A binder for this site has to cover hydrophobic side chains on a helical surface while also accommodating the lysines and glutamates around them. A charge that pairs well with one neighbour can end up close to another of its own sign. The target is a bacterial RNA polymerase sigma factor 54 DNA-binding domain-containing protein, and the binder is a 122-residue nanobody (VHH).

Target sequence: MVNKDGDEISTIEIKKTLKLIIESEDKAKPLSDIELSENLSNKGYKVARRTVSKYREQLDIPVARLRKELQ

Starting nanobody: EVQLVESGGGLVQPGGSLRLSCAASGFPFDKSAMSWVRQAPGKGLEWVADIFIIENRTYYVDSVKGRFTISRDNAKKSLYLQMNSLRAEDTAVYYCARNAYYRRGKLYFDHRGQGTLVTVSS

This is the structural model for those sequences.
Amino acid sequence: MVNKDGDEISTIEIKKTLKLIIESEDKAKPLSDIELSENLSNKGYKVARRTVSKYREQLDIPVARLRKELQ
Amino acid sequence: EVQLVESGGGLVQPGGSLRLSCAASGFPFDKSAMSWVRQAPGKGLEWVADIFIIENRTYYVDSVKGRFTISRDNAKKSLYLQMNSLRAEDTAVYYCARNAYYRRGKLYFDHRGQGTLVTVSS
Repeated sequence: MVNKDGDEISTIEIKKTLKLIIESEDKAKPLSDIELSENLSNKGYKVARRTVSKYREQLDIPVARLRKELQ
Repeated sequence: EVQLVESGGGLVQPGGSLRLSCAASGFPFDKSAMSWVRQAPGKGLEWVADIFIIENRTYYVDSVKGRFTISRDNAKKSLYLQMNSLRAEDTAVYYCARNAYYRRGKLYFDHRGQGTLVTVSS
């Protein structure tokens, strides 16, 4: 089960990175799922937008428009 | 007000090393993700490295991996970039910034000050 454990570890690392990016984002202009995918890719995690959406939902983090803080 | 002051740049031969420093004030440094970005002559801004607050997790652009190390000292409100095995293509003005990110291919971040020039020349 080394491959399953290796796959789970990669998913855990990607989710941690996703959470870090969202926690550090400008809440006046939150990053959309495609922009989150762009930033993950720049950090070496080639993750499609749909996968970002899935991981974000598993982390109980809402979509960009619901994270936005006005003024 | 937010202030970021970079220092430690200079002229160095290829293969050499430099350590950049950034003094931060005017914001909760220990609660901020920090970045180094650079601008080579005649080119746009490029993200170089990040350090986040949780577990001090670090990330690097591929071209500097294994050569550069980002670090922080929250007690001194300071950010550092240790640059080893320097190459001519590392020549740039280096800026420290709060939380650099891309949006549709364009780099965004906060920074204050004039940056610090690193010149790598034989």

Residues are numbered sequentially along each chain, without an antibody numbering scheme. The binder's CDR2 loop lies against target L20, T17 and K43, while CDR3 reaches S24 and the stretch from K29 to N42. All structures and binding effects here are computed rather than measured. Each variant is compared with its parent, the best design up to that point.

## Variant 1

Is R57Q predicted to be a gain-of-affinity mutation? Yes, modelled affinity improves. In CDR2, R57 forms a salt bridge with target E13 but also sits near the positive charge of K16. Neutral glutamine gives up the bridge, keeps contact with L20 and settles against K16. Relief from repulsion, together with that packing, may outweigh the lost pairing here. This variant becomes the parent.

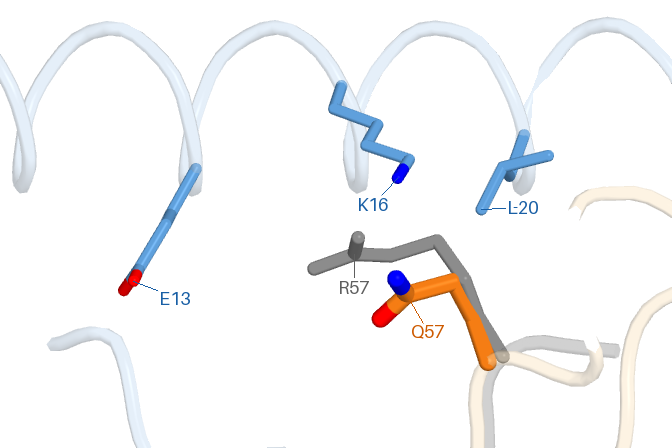
R57Q beside target E13, K16 and L20, with the old side chain in gray, the new one in orange and target residues in blue. Dashes in these pictures mark polar contacts in a single prediction; some don't hold up in repeat predictions, and the text doesn't count them.

## Variant 2

Is the binder improved by F52Y+Q57K+R104D? It appears not; predicted binding is far worse. In the parent, F52 and Q57 of CDR2 rest on target L20, and the backbone of R104 in CDR3 hydrogen-bonds to target E38. The variant cannot be placed reliably, so its contacts are unknown. An aspartate near acidic E38 is a plausible liability, but the three mutations are not separated.

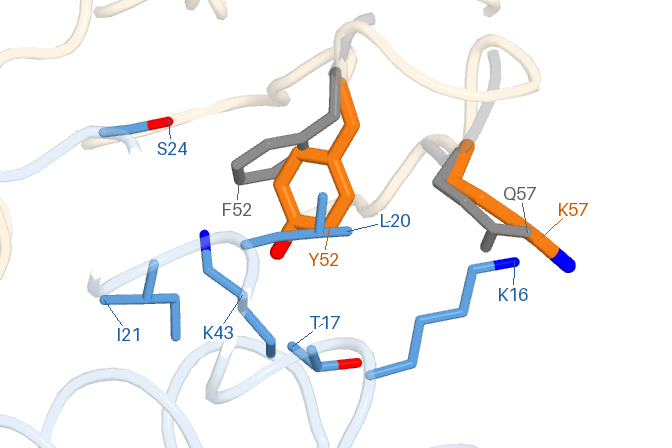
F52Y+Q57K laid onto the parent's pose, with target K16, T17, L20, I21, S24 and K43.

## Variant 3

What consequence does N99V have for binding? Binding is predicted to become much weaker. N99 in CDR3 lies against target S24 and hydrogen-bonds to its backbone, whereas the valine variant finds no convincing fit. Valine lacks the amide and branches close to the main chain, so lost polarity or an altered loop shape could be responsible.

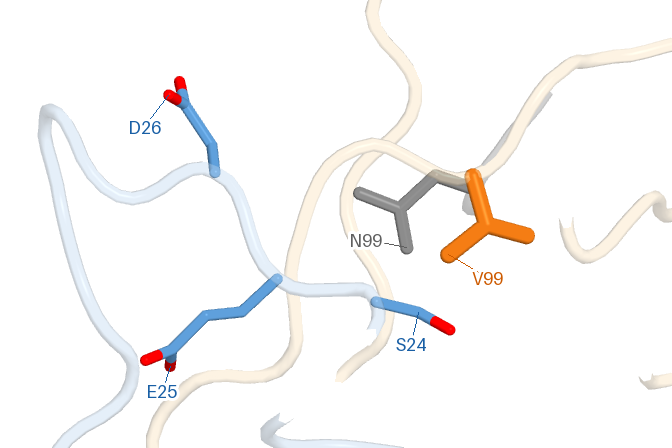
N99V superimposed on the parent's pose, near target S24, E25 and D26.

## Variant 4

Does F52M+A100L give a better, worse or equivalent binder? A far worse one, by prediction. F52 in CDR2 contacts target L20, while A100 in CDR3 has no lasting contact with the target. With both replaced, the bound arrangement becomes uncertain. Methionine may miss the flat packing surface of a ring, or leucine may crowd its loop, but there are no dependable new contacts to decide.

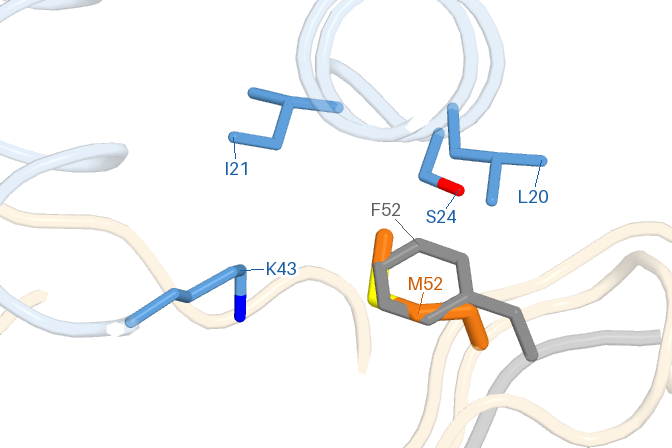
F52M with target L20, I21, S24 and K43.

## Variant 5

Does Q57R+Y101I bring about stronger binding than the parent's? Yes, stronger binding is predicted. The restored R57 regains both its salt bridge to target E13 and its proximity to K16. In CDR3, I101 keeps the tyrosine's contact with target L31 and adds N39, although binder R103 loses a hydrogen bond to the backbone of target P30.

This new parent differs from the start only by Y101I, and it outranks a design that already beats the start. Isoleucine therefore earns credit, perhaps because a compact aliphatic group fits well between L31 and N39.

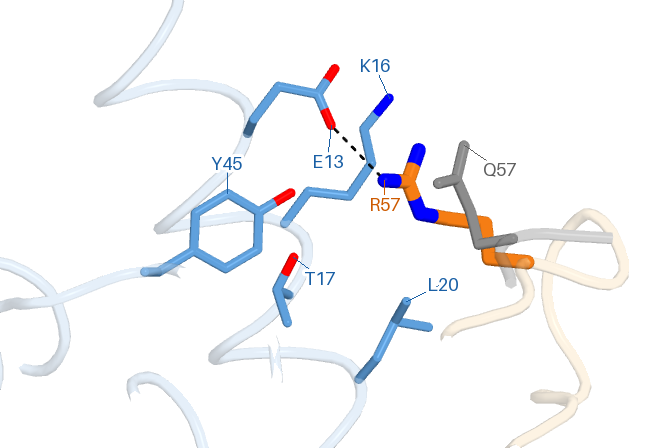
Q57R with target E13, K16, T17, L20 and Y45.

## Variant 6

Is I54V+Y59V+G105M expected to raise affinity? No, computed affinity falls sharply. In CDR2, V54 still touches target L20, and in CDR3, M105 retains the backbone hydrogen bond to E38. The clearest loss is at binder position 59, where valine reaches K43 but gives up tyrosine's packing and hydrogen bond with T17. That may contribute to the decline, which comes despite new hydrogen bonds from binder R57 to target T17 and Y45.

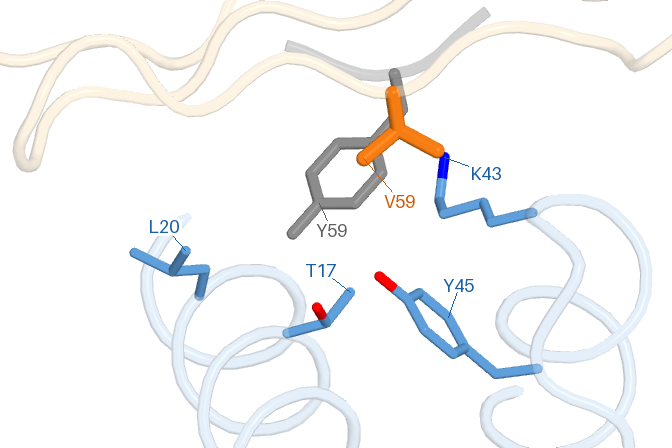
Y59V with target T17, L20, K43 and Y45.

## Variant 7

Does F52Y+E55W+R104H improve the binder? It appears so; predicted binding strengthens. In CDR2, Y52 covers target L20, I21 and S24 as phenylalanine does, and W55, like the glutamate it replaces, only grazes K16. In CDR3, H104 keeps the backbone hydrogen bond to target E38 and adds a hydrogen bond to E35. That addition is a plausible source of the gain, though no mutation is isolated. All three pass into the new parent.

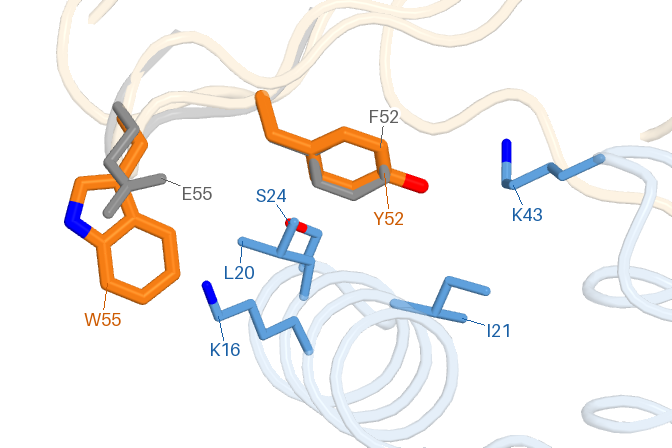
F52Y+E55W with target K16, L20, I21, S24 and K43.

## Variant 8

How does I54L+N99L+R103T affect binding? Modelled binding becomes far weaker. The long R103 side chain in CDR3 lies along target K29, L31 and E35, with a salt bridge to E35 and a hydrogen bond to the K29 backbone. Short, neutral threonine reaches only E35, to which it hydrogen-bonds, and binder H104 loses its own bond there. L54 still meets target L20 and L99 rests on S24, so the loss of arginine's reach and charge is the most visible suspect, though unproven.

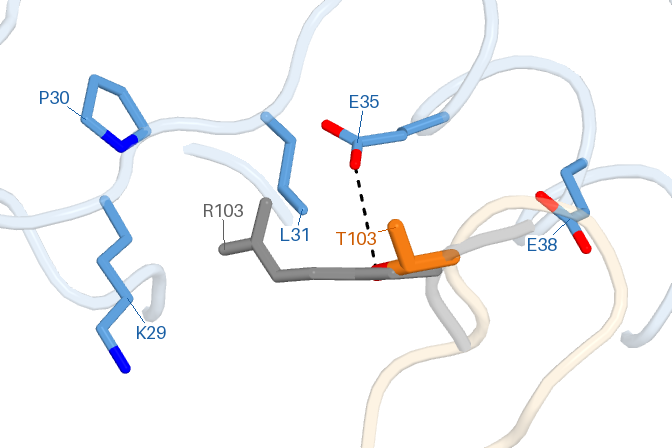
R103T with target K29, P30, L31, E35 and E38.

## Variant 9

Is the binder better, worse or equivalent with Y52P+R57I+N99S? It is predicted to be much worse, and its placement is unreliable. The mutations remove the ring over target L20, I21 and S24, the charge paired with E13, and an amide that brushes S24. Proline could also distort the CDR2 backbone. Any of these changes may contribute.

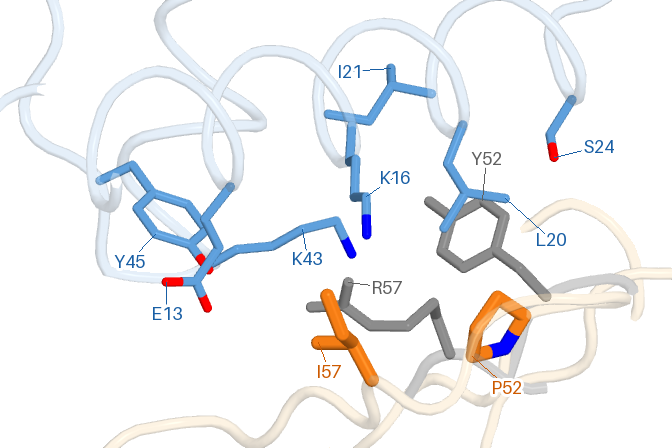
Y52P+R57I with target E13, K16, L20, I21, S24, K43 and Y45.

## Variant 10

Does D50E+R103Q+H104K make the nanobody bind more tightly than its parent? No, predicted binding weakens greatly. In the parent, D50 of CDR2 forms a salt bridge with target K43, while R103 and H104 of CDR3 engage target E35. No trustworthy complex emerges for the variant. Glutamine cannot replace arginine's charge, and the longer glutamate may misplace its carboxylate, but both explanations are conjecture.

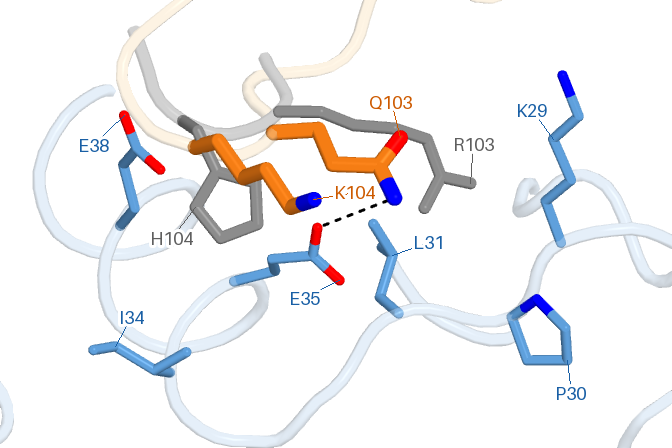
R103Q+H104K with target K29, P30, L31, I34, E35 and E38.

## Variant 11

Is G105N a gain-of-affinity mutation? No, it reduces predicted affinity. Both residues make the same backbone hydrogen bond from CDR3 to target E38, so the contacts do not explain the decline. Glycine may allow a loop conformation that is less comfortable with a side chain attached.

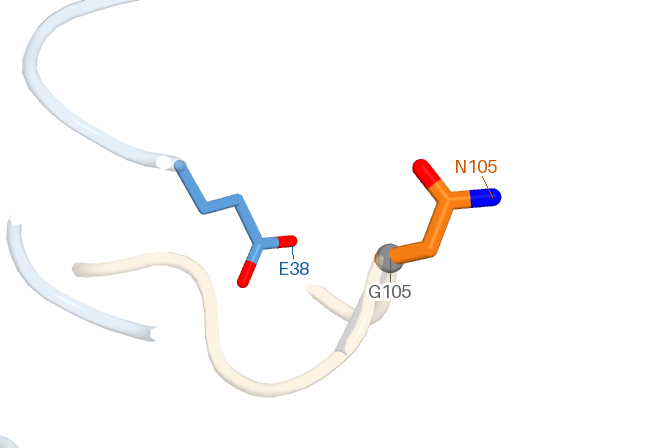
G105N beside target E38.

## Variant 12

Is the binder improved by Y52W? It appears not; computed binding worsens greatly. The larger CDR2 ring still covers target L20 and I21, but it contacts K43 in place of S24. Binder Y59 also loses its contact with L20, while H104 gains packing against target E35. The indole may be too bulky to share this surface with its neighbours.

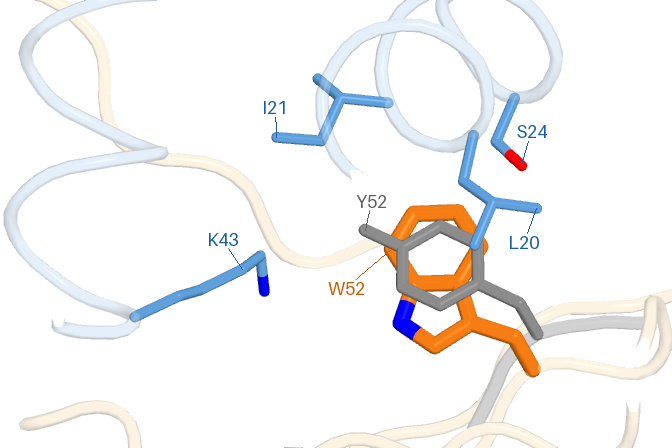
Y52W with target L20, I21, S24 and K43.

## Variant 13

What does N99E+Y102Q do to binding? Binding is expected to become much weaker. In CDR3, Q102 preserves tyrosine's contact with target E38 and its backbone hydrogen bond to N39, but no longer lies against N42. E99 only skims target S24 and E25, bringing a negative charge near an acidic residue. Lost ring packing, unfavorable charge or both could account for the result.

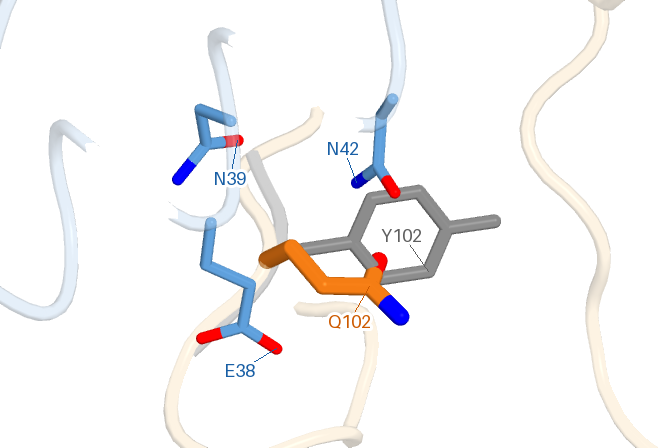
Y102Q with target E38, N39 and N42.

## Variant 14

How does Y59Q+Y102M rate: better, worse or equivalent? Far worse, according to the prediction. In the parent, Y59 of CDR2 hydrogen-bonds to target T17 and lies across T17, L20 and K43, while Y102 of CDR3 covers E38 and N42. The variant has no well-defined binding mode. Flexible side chains may be poor substitutes for these broad rings, though the cost of each is unknown.

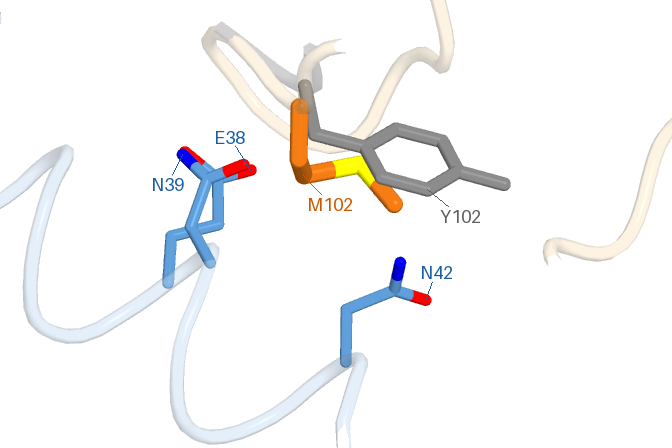
Y102M with target E38, N39 and N42.

## Variant 15

Does R57K+H104R strengthen binding over the parent? No, predicted binding is about the same. K57 in CDR2 keeps the salt bridge to target E13 and the contact with L20, without arginine's close approach to K16. R104 in CDR3 keeps the backbone bond to E38 but lacks histidine's hydrogen bond to E35. The changes may each matter little, or they may cancel. The parent is retained.

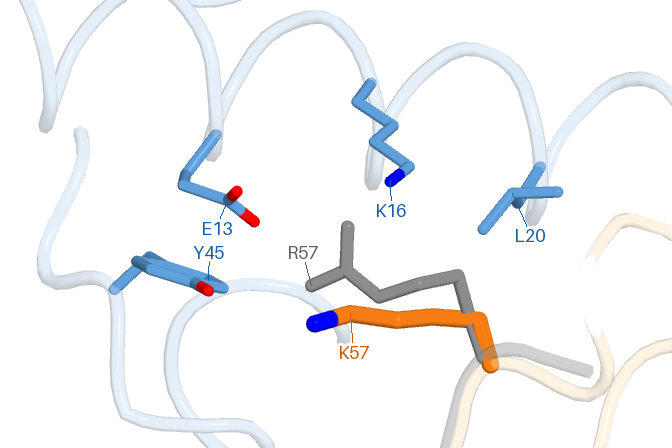
R57K with target E13, K16, L20 and Y45.

## Variant 16

Is a gain in affinity predicted for I101G+H104D? No, modelled affinity drops steeply, and the variant cannot be positioned with confidence. In CDR3, glycine removes the side chain that meets target L31 and N39, and aspartate puts a negative charge where histidine engages E35 and E38. Both lost packing and repulsion are plausible, the latter also being consistent with variant 2.

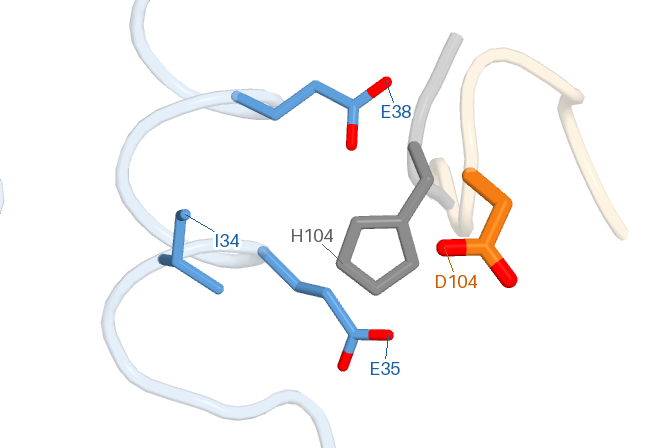
H104D with target I34, E35 and E38.

## Variant 17

Does the binder benefit from I54N+Y59Q+N99Y? It appears not; predicted binding is much poorer. In CDR2, N54 loses isoleucine's hold on target L20, and Q59 exchanges tyrosine's contacts with T17, L20 and K43 for a hydrogen bond to Y45. In CDR3, Y99 makes fuller contact with target S24 than asparagine does. Stripping hydrophobic cover from L20 probably hurts, although a cost from Y99 cannot be excluded.

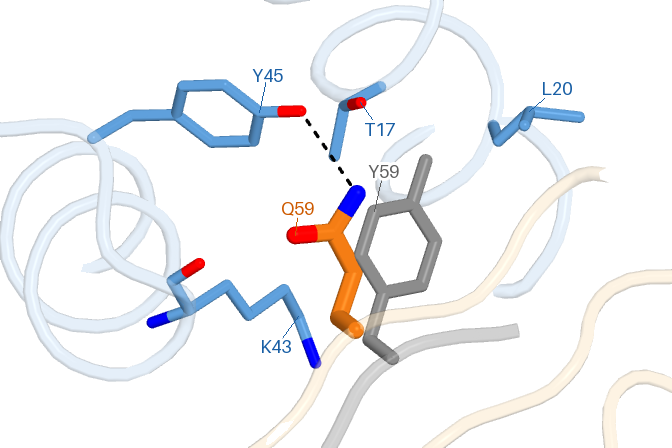
Y59Q with target T17, L20, K43 and Y45.

## Variant 18

What consequence does Y52F+I101F have for binding? Computed binding becomes weaker. Both residues keep their predecessors' contacts, with F52 in CDR2 adding target K43 and F101 in CDR3 adding I21 and S24. However, binder Y59 leaves target L20, H104 loses its hydrogen bond to E35, and binder D110 approaches the like charge of target D26. The extra packing may shift the interface at the expense of these other interactions.

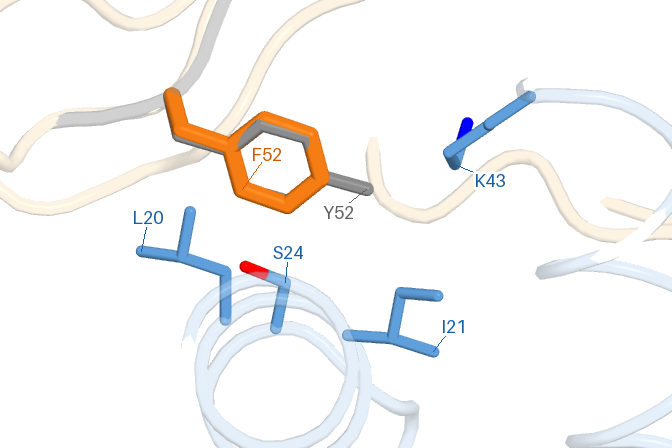
Y52F with target L20, I21, S24 and K43.

## What the target wants

The best design overall is variant 7, which carries F52Y+E55W+Y101I+R104H relative to the start. It is predicted to bind far better than the starting nanobody, with moderate confidence in the modelled interface.

Final nanobody: EVQLVESGGGLVQPGGSLRLSCAASGFPFDKSAMSWVRQAPGKGLEWVADIYIIWNRTYYVDSVKGRFTISRDNAKKSLYLQMNSLRAEDTAVYYCARNAIYRHGKLYFDHRGQGTLVTVSS

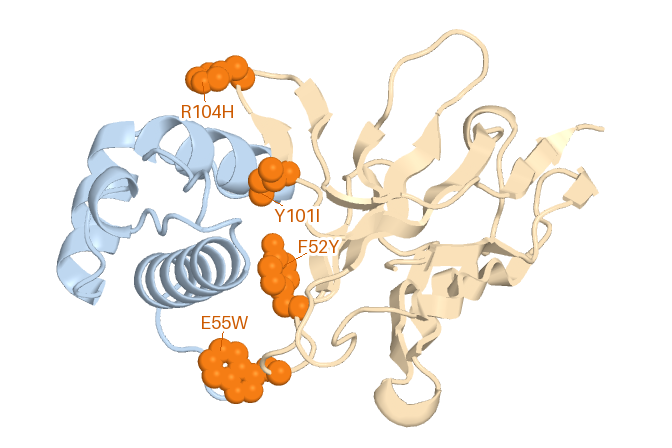
The final complex, with the target in pale blue, the binder in pale orange and the side chains that differ from the start as orange spheres.

In CDR2, the predictions favor hydrophobic cover for target L20 from Y52, I54 and Y59, with Y59 also hydrogen-bonding to T17. Binder D50 pairs with target K43, which framework W47 also contacts. Position 57 appears more permissive, since arginine, lysine and glutamine all occur in competitive designs. W55 has no clear role at the interface.

In CDR3, they favor a compact aliphatic residue at 101 against target L31 and N39, tyrosine at 102 over E38 and N42, and arginine at 103 paired with E35. Position 104 appears to accept histidine or arginine, and N99 and G105 are best retained. The evidence for binder positions 50, 54, 59 and 102 to 104 comes only from combined mutations, so those preferences are less certain.

The predictions argue against tryptophan at 52, valine at 99 and asparagine at 105, each tested alone. More tentatively, they disfavor acidic residues at 99 or 104, loss of the rings at 59 and 102, and added bulk that gains contacts for one residue while displacing its neighbours.